# Designing a minibinder against a GntR-type regulator from Paraglaciecola

The target is an HTH gntR-type domain-containing protein from Paraglaciecola, and the sequence shown may be one domain of it. GntR-type proteins are bacterial transcription regulators. The binder is a 75-residue minibinder with three helices. All structures and all effects on binding described here come from computational prediction; none has been measured in a laboratory.

Target sequence: MTNSQEKNSAAPQTLVESAVNDLIKYIRENHLKVGDPILSERELSEKLGVSRTVVREAFKVLAAMHIIEVGAGRRARVRKMEGSVIALMMSQAVHTEQMSTQQVWDARRTVEARSVELAAIHRTQQDADKLLQLVNTMRDSEDDPILMTQTDLAFHSTIAKASRNPLYPILVSSLTSAMIEFYPKGWRTLSDKAEHDAMVNRHQKIADAIVKQDREQAVIAMAEHFNATILKIIDNGLT

Starting binder sequence: SEEEELDKEKIAKLEQFAKDSEEGKYSQSELIRVWLEVFYMKEDAEDNSDNEELKEAAKIALEVSSAAVKKRINQ

Computed backbone of the complex, before any changes:
Amino acid sequence: MTNSQEKNSAAPQTLVESAVNDLIKYIRENHLKVGDPILSERELSEKLGVSRTVVREAFKVLAAMHIIEVGAGRRARVRKMEGSVIALMMSQAVHTEQMSTQQVWDARRTVEARSVELAAIHRTQQDADKLLQLVNTMRDSEDDPILMTQTDLAFHSTIAKASRNPLYPILVSSLTSAMIEFYPKGWRTLSDKAEHDAMVNRHQKIADAIVKQDREQAVIAMAEHFNATILKIIDNGLT
Amino acid sequence: SEEEELDKEKIAKLEQFAKDSEEGKYSQSELIRVWLEVFYMKEDAEDNSDNEELKEAAKIALEVSSAAVKKRINQ
């Protein structure tokens, strides 16, 4: 597209989109890493041959995409990939009926089956000790649904980290966060003692399999956990 | 340093999350999302940082956001 034709007939958004792409290219070509500062708006305006207003708008787009982080009185920086952005996108998709929470659940089940298998292979002793501690905390959290939820999040996150593939912690946190956002009422319904003990026992079986580095049993135990949880969602609206 | 500047930014973010949670500025959906983000920020700080100020800010933010969530879901 020619520069003069684009400028005369196109919205300023086309210039901003081009600047966004150029900034992504700049980050890549200069080998910038998470936390590295980006050239100022003035320096980039000169480098890219566009107005500072166009650069400022491109920064807003990149910040909204969570590619960079902007702050008052300092240079923008390359931002770390985080599960919260993916969770927000999934939540929006569920809210707009592009997918159901049950479909998010199905993806989560699949991702965590592989995550737990890798955890059984790659766990350190510290990972094993933390998983056992978290199960004990669950056992002691019968009447505290917030602590129970936080402990369950930590349990699955620990397994994902123990897989030693950094994408799994991101995927697990994003999928879990999206589900929790849609089922907050389940937090207020407390299980009876027998249901609590059964839930804790299912987590104990997962932890024990990982401790023993038994990959097949870890996958089986995780599948049993997800099967029991979905039945509770159907029957009682619990997660 | 770069690491110190990133930690200061994280602390400021955590403090803002706590303030907004306490002041009731969030819808229920936003509050839950903030609570989850604070939880994972705390977990990351405990695993990967020696900065005690950051760890403390995350602990406080989680306590405040958890209290706000409890209040909201019990109504």

The site poses a mixed chemical problem. Its middle is largely nonpolar, with the target's Ala87, Leu88, Leu153, Ala154, Ile180, Pro184 and Trp187, but polar Gln150, Ser173 and Ser177 sit among them. Around this lie charges of both signs: Arg74, Arg77, Arg79, Lys80 and Lys161 against Glu69 and Glu181. A binder has to cover the greasy surface, satisfy the polar groups and match each charge with its opposite. The starting design attempts this mostly with helix 2, helped by helix 1 at the arginines and helix 3 near Ile146 and Trp187.

Each step below applies one or more changes to the incumbent, the best design so far.

## Step 1: E2D, I32G and K70F

For the variant with E2D, I32G and K70F, binding to the target probably deteriorates, so the incumbent stays. In the incumbent, binder Glu2 pairs with the target's Arg77, Ile32 covers Ile180, Glu181, Pro184 and Trp187, and Lys70 reaches Asp144 and Ile146. The model places none of the three replacements with confidence. Glycine has no side chain to cover a nonpolar patch, which may contribute, but the three effects cannot be separated.

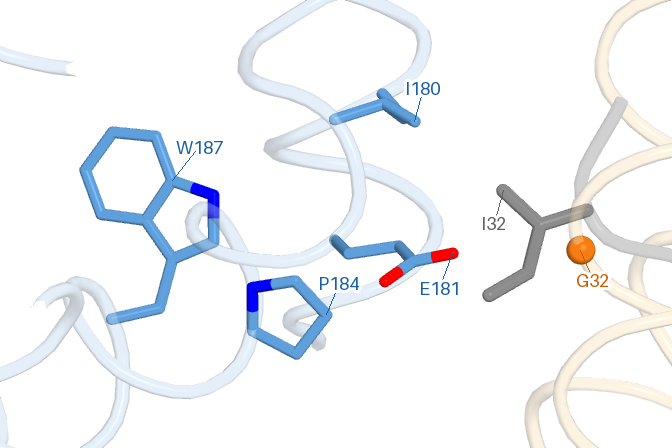
Close-up of I32G, with the old side chain in gray, the new one in orange and the target's Ile180, Glu181, Pro184 and Trp187 in blue. Only one of the repeated predictions is pictured each time, with dashes for its possible hydrogen bonds; a bond that most other predictions lack is treated as absent in the text.

## Step 2: Y40W and S66N

Once Y40W and S66N are introduced, the binder is expected to be neither tighter nor weaker, and the incumbent stays. On helix 2, Tyr40 touches the target's Ser173; Trp40 adds Ser157 and a hydrogen bond to Ser177. On helix 3, Asn66 keeps Ser66's hydrogen bond to Gln150 and also touches Ile146. Elsewhere, Ser29 loses its hydrogen bond to Glu181 and Glu43 loses one to Ser157. These losses may offset the gains.

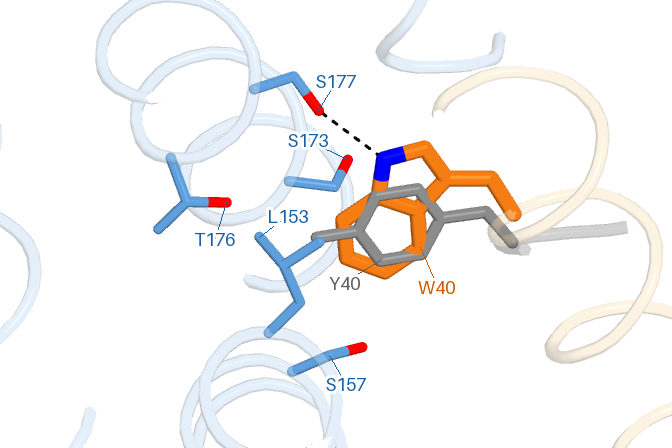
Close-up of Y40W with the target's Leu153, Ser157, Ser173, Thr176 and Ser177.

## Step 3: I32L, R33F and L36A

The variant with I32L, R33F and L36A behaves in the prediction as a much improved binder and becomes the incumbent. All three positions are on helix 2. Arg33 touches the target's Leu88 and pairs with Glu181; Phe33 gives up that pairing and lies against Ala87 and Leu88. Leu32 keeps only Glu181 of Ile32's contacts, while Ala36 still meets Ser177 and Ile180 despite its smaller size. An aromatic ring plausibly suits the nonpolar Ala87 and Leu88 better than a charged chain, but the gain belongs to the trio, not to any one change.

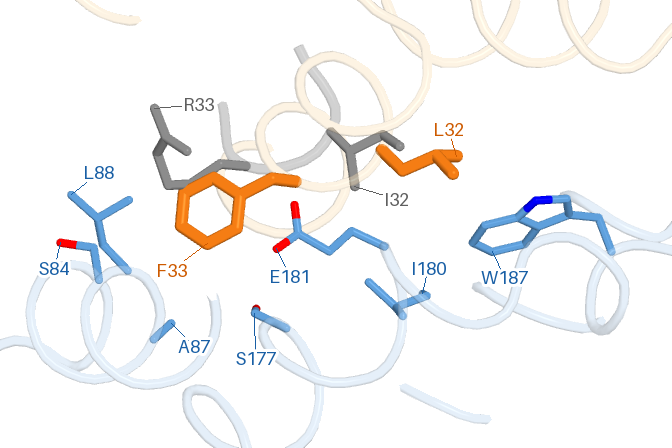
Close-up of R33F and I32L with the target's Ser84, Ala87, Leu88, Ser177, Ile180, Glu181 and Trp187.

## Step 4: E2D and E46D

According to the prediction, the variant with E2D and E46D binds the target better than the incumbent and replaces it. On helix 1, Asp2 keeps both the contact and the salt bridge that Glu2 makes with the target's Arg77. On helix 2, position 46 has no steady contact before or after. New contacts appear elsewhere, from Phe33 and Glu37 to Ser177 and from Tyr40 to Thr176. Nothing here shows which change matters, or why.

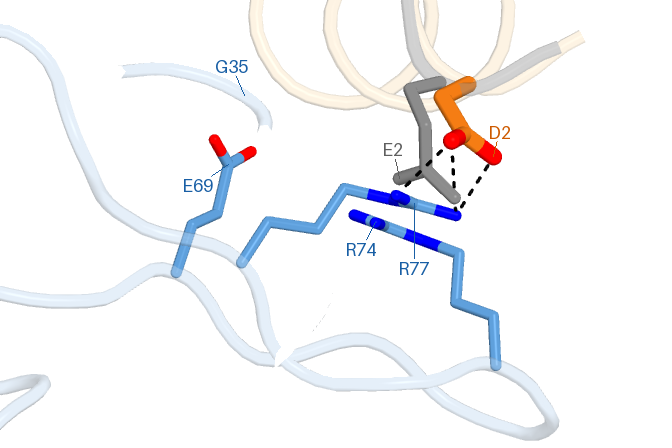
Close-up of E2D with the target's Gly35, Glu69, Arg74 and Arg77.

## Step 5: W35E

The predicted effect of W35E on binding, judged against the incumbent, is a large reduction, and the change is dropped. Trp35, on helix 2, spans the target's Ile146, Thr149, Gln150, Ile180 and Trp187. Glu35 has no confident placement against any of them. The likely reason is that a charged side chain is a poor substitute for a broad aromatic one on a largely nonpolar surface.

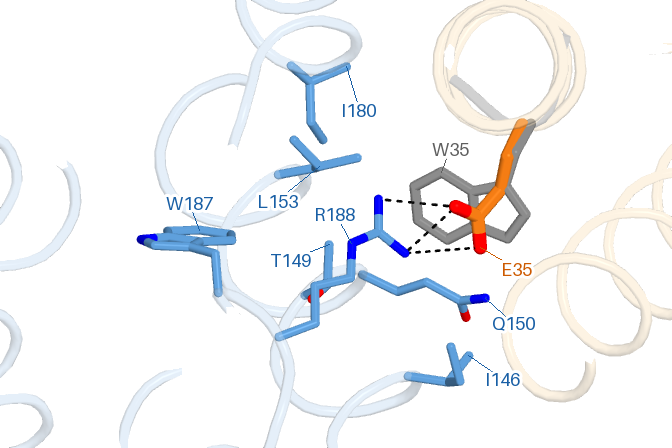
Close-up of W35E with the target's Ile146, Thr149, Gln150, Leu153, Ile180, Trp187 and Arg188.

## Step 6: S66E

For the S66E variant, binding to the target probably deteriorates sharply, so the incumbent stays. Ser66, on helix 3, hydrogen-bonds to the target's Gln150. Glu66 loses that bond and rests against Ile146 instead, while Phe39 also loses its contact with Gln150. Asn66, tried earlier alongside Y40W, keeps the bond without a clear penalty. Negative charge beside a nonpolar isoleucine may therefore be part of the problem.

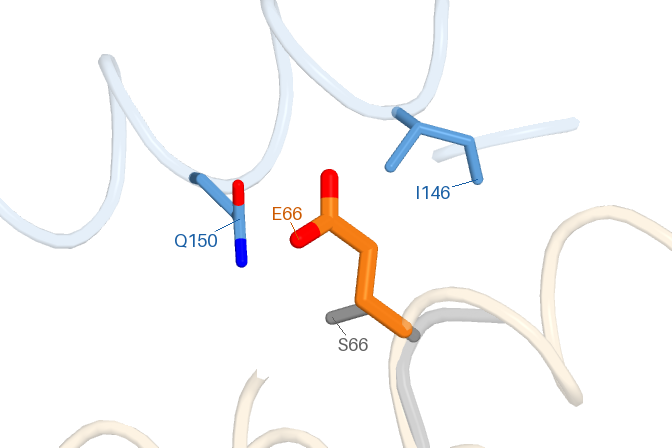
Close-up of S66E with the target's Ile146 and Gln150.

## Step 7: F39L

Once F39L is introduced, the binder is predicted to become far weaker, and the incumbent is kept. Phe39 sits on helix 2 against the target's Gln150, Leu153 and Ala154. Leu39 is nonpolar too, yet the model gives it no confident position there. This suggests that greasiness alone is not enough and that the size or aromatic character of phenylalanine matters.

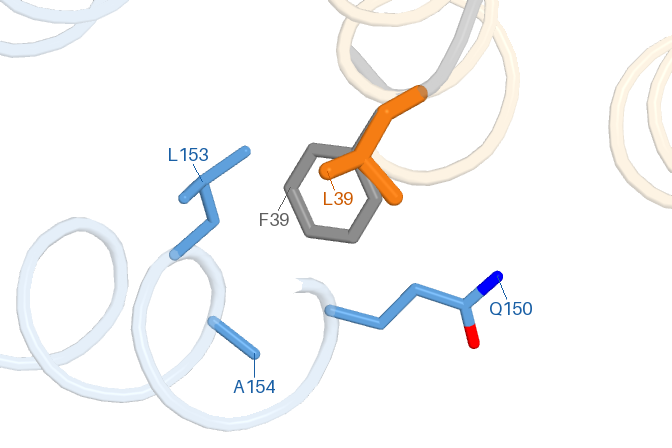
Close-up of F39L, with the variant laid onto the earlier design's pose, and the target's Gln150, Leu153 and Ala154.

## Step 8: F33Y

Variant F33Y behaves in the prediction as a compromised binder, and the incumbent remains. Phe33 contacts the target's Ala87, Leu88, Ser91, Ser177 and Glu181. Tyr33 keeps Ala87 and Leu88 and forms a hydrogen bond to the backbone of Ser84, but the other three contacts disappear. The added hydroxyl makes the ring more polar, and its new bond does not seem to repay what is lost.

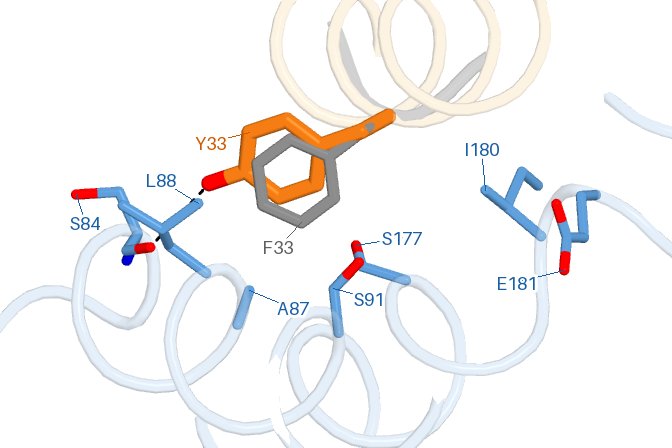
Close-up of F33Y with the target's Ser84, Ala87, Leu88, Ser91, Ser177, Ile180 and Glu181.

## Step 9: D44E and I73M

According to the prediction, the variant with D44E and I73M binds the target no differently from the incumbent, which stays in place. On helix 2, Glu44 keeps Asp44's salt bridge with the target's Lys80. On helix 3, Met73 still touches Trp187, as Ile73 does. Each change preserves the character of its side chain, charge in one case and nonpolarity in the other, which fits the neutral result.

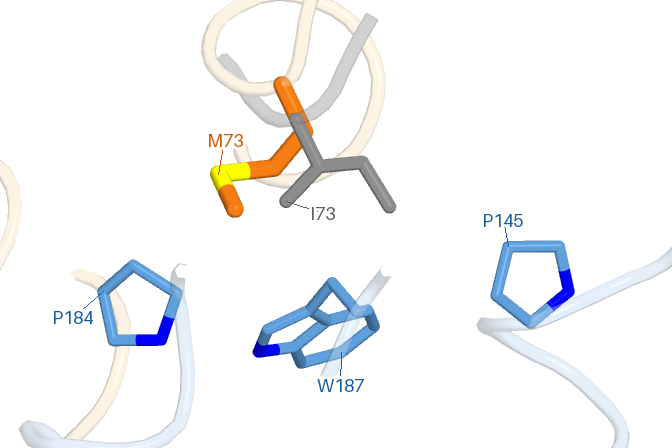
Close-up of I73M with the target's Pro145, Pro184 and Trp187.

## Step 10: A36F and E43L

The expected effect of A36F and E43L together, judged against the incumbent, is a large reduction, and neither is kept. Both are on helix 2. Phe36 gains contacts with the target's Leu153, Thr176, Ile180 and Tyr183, while Phe33 loses Ala87 and Ser177. Leu43 keeps only a marginal touch on Ser157, without Glu43's hydrogen bond there or its salt bridge with Lys161. An uncharged leucine cannot pair with lysine, but the share of each change remains unknown.

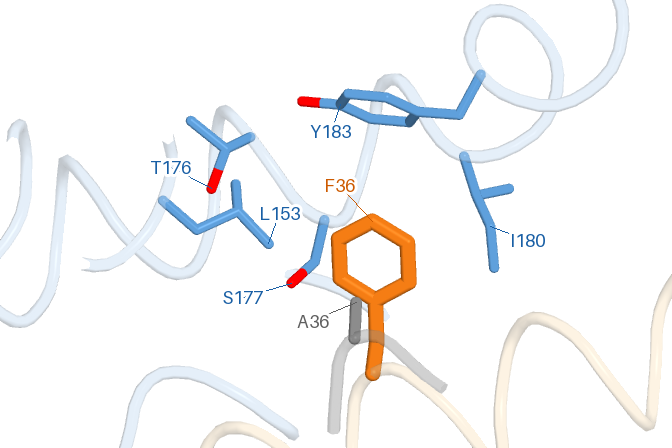
Close-up of A36F with the target's Leu153, Thr176, Ser177, Ile180 and Tyr183.

## Step 11: L6R

For the L6R variant, binding to the target probably improves, and it becomes the incumbent. Leu6, on helix 1, lies against the target's Glu69. Arg6 keeps that contact and adds a salt bridge, though it also sits near the like-charged Arg77. The attraction between arginine and glutamate offers a simple reason for the gain, since leucine has no charge to offer.

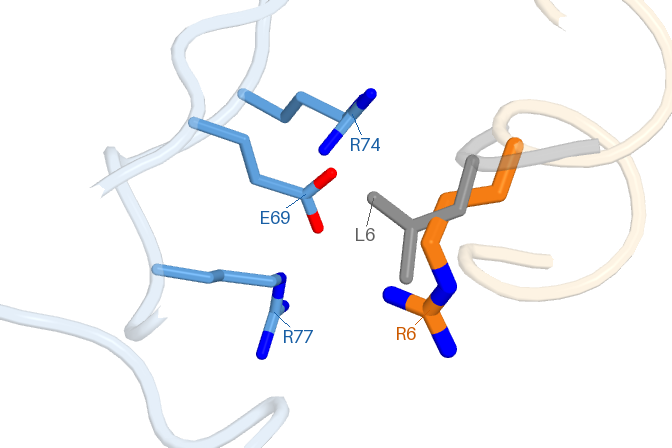
Close-up of L6R with the target's Glu69, Arg74 and Arg77.

## Step 12: E37D

Once E37D is introduced, the binder is expected to become weaker, so the incumbent stays. Glu37, on helix 2, makes only a marginal contact with the target's Ser84, and the shorter Asp37 does the same. The one recorded loss is elsewhere, between Leu32 and Ile180. The contacts explain little of this result.

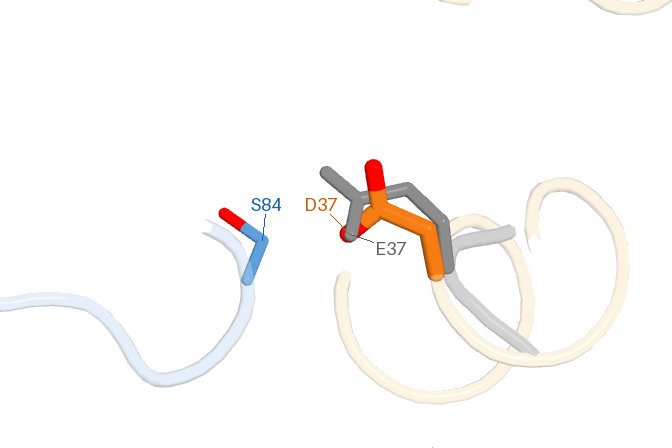
Close-up of E37D with the target's Ser84.

## Step 13: N74K

Variant N74K behaves in the prediction as a compromised binder and is not carried forward. Position 74, near the end of helix 3, has no steady contact with the target as either asparagine or lysine. Ser29 loses its hydrogen bond to the target's Glu181, but nothing links that loss clearly to the change. The cause stays open.

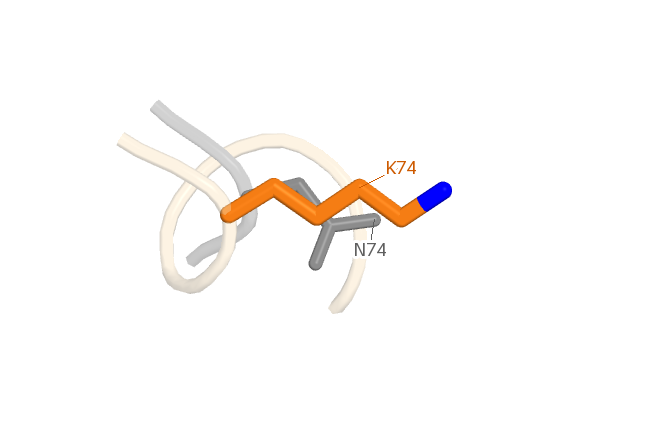
Close-up of N74K, with no target residue close enough to be drawn.

## Step 14: W35F

According to the prediction, the W35F variant binds the target worse than the incumbent, which remains. Phe35 keeps Trp35's contacts with the target's Gln150 and Trp187 but loses Ile146, Thr149 and Ile180. Leu32 gains Trp187 and loses Ile180. Phenylalanine is aromatic but smaller, so it probably covers too little of this surface.

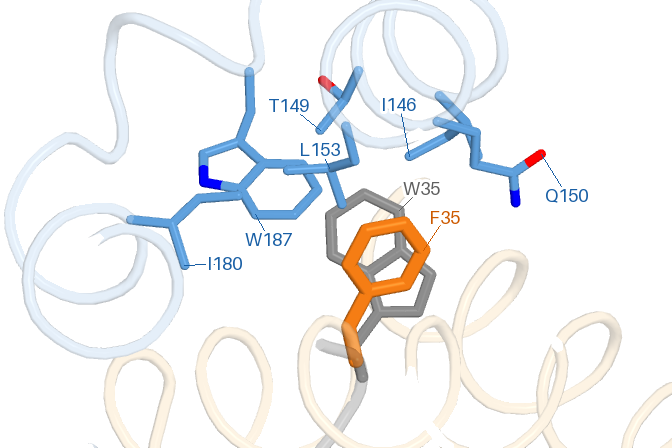
Close-up of W35F with the target's Ile146, Thr149, Gln150, Leu153, Ile180 and Trp187.

## Step 15: V34T, W35F and E37D

The predicted effect of V34T, W35F and E37D together, judged against the incumbent, is a large reduction, and the set is rejected. Phe35 retains the target's Gln150, Ile180 and Trp187 but not Ile146 or Thr149. Asp37 still only grazes Ser84, and position 34 has no steady contact either way. W35F and E37D each look harmful alone; V34T has no test of its own, so its part is unknown.

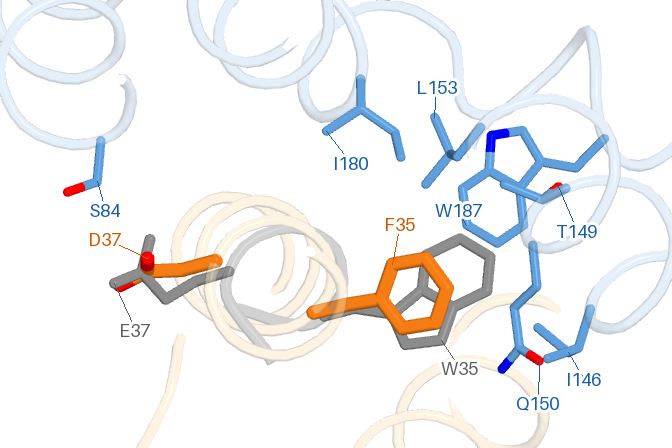
Close-up of W35F and E37D with the target's Ser84, Ile146, Thr149, Gln150, Leu153, Ile180 and Trp187.

## Step 16: D47W

For the D47W variant, binding to the target probably deteriorates, and the incumbent stays. Asp47, on helix 2, forms a salt bridge with the target's Lys161. Trp47 still touches that lysine but has no charge to pair with it. Contacts with Ile180 from Leu32 and Ala36 also vanish. Losing the charge pair is a plausible reason.

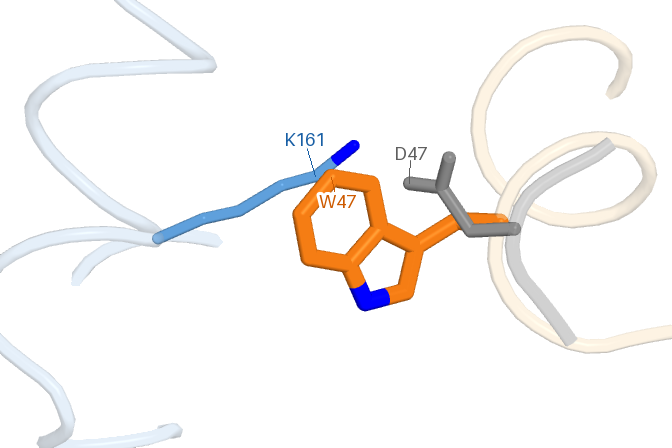
Close-up of D47W with the target's Lys161.

## Step 17: W35F and K70E

Once W35F and K70E are introduced, the binder is predicted to become weaker, and the incumbent is kept. Phe35 holds the target's Thr149, Gln150 and Trp187 but loses Ile146 and Ile180. On helix 3, Glu70 rests against Ile146, which Lys70 only grazes. W35F is already unfavorable alone, so the effect of K70E cannot be read from this pair.

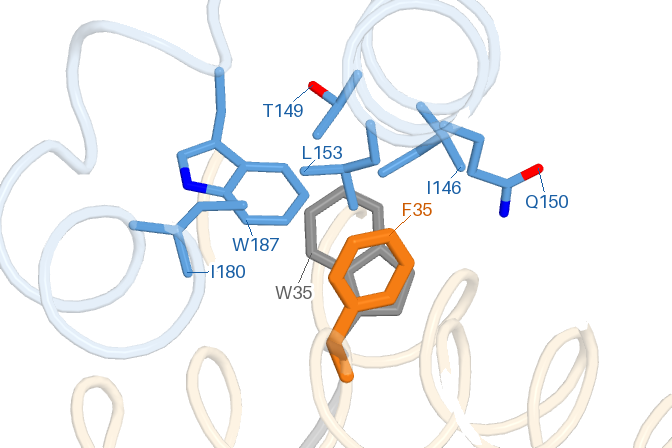
Close-up of W35F with the target's Ile146, Thr149, Gln150, Leu153, Ile180 and Trp187.

## The final design

The incumbent left standing is the one from step 11. It carries E2D, L6R, I32L, R33F, L36A and E46D, and is predicted to bind far better than the starting design.

Final binder sequence: SDEEERDKEKIAKLEQFAKDSEEGKYSQSELLFVWAEVFYMKEDADDNSDNEELKEAAKIALEVSSAAVKKRINQ

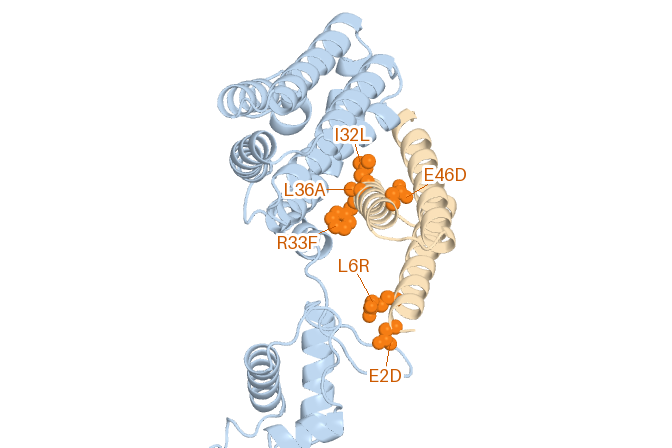
The whole final complex, with the target in pale blue, the binder in pale orange and the side chains that differ from the start as orange spheres.

## What this target wants from a binder

The predictions favor a helix 2 that presents aromatic side chains to the nonpolar middle of the site. Position 35 wants tryptophan: glutamate fares far worse, and phenylalanine falls short every time it appears. Position 39 wants phenylalanine rather than leucine. Position 33 favors phenylalanine over tyrosine, and probably over arginine, though that replacement came with two others. For the same reason, leucine at 32 and alanine at 36 are good choices only as part of that set.

Around this core, charge should oppose charge. Arginine at 6 suits the target's Glu69, and aspartate at 47 suits Lys161. An acid at 2 can pair with Arg77, and one at 44 with Lys80; at 44, either acid seems acceptable. Glutamate at 43 also pairs with Lys161, but its loss was tested only alongside A36F. Position 66 wants a small, uncharged polar side chain that can hydrogen-bond to Gln150.

What to avoid is an acid at 35 or 66, and trading away aspartate at 47 for aromatic bulk. Glutamate at 37 and asparagine at 74 are also best left alone, although their contacts do not show why.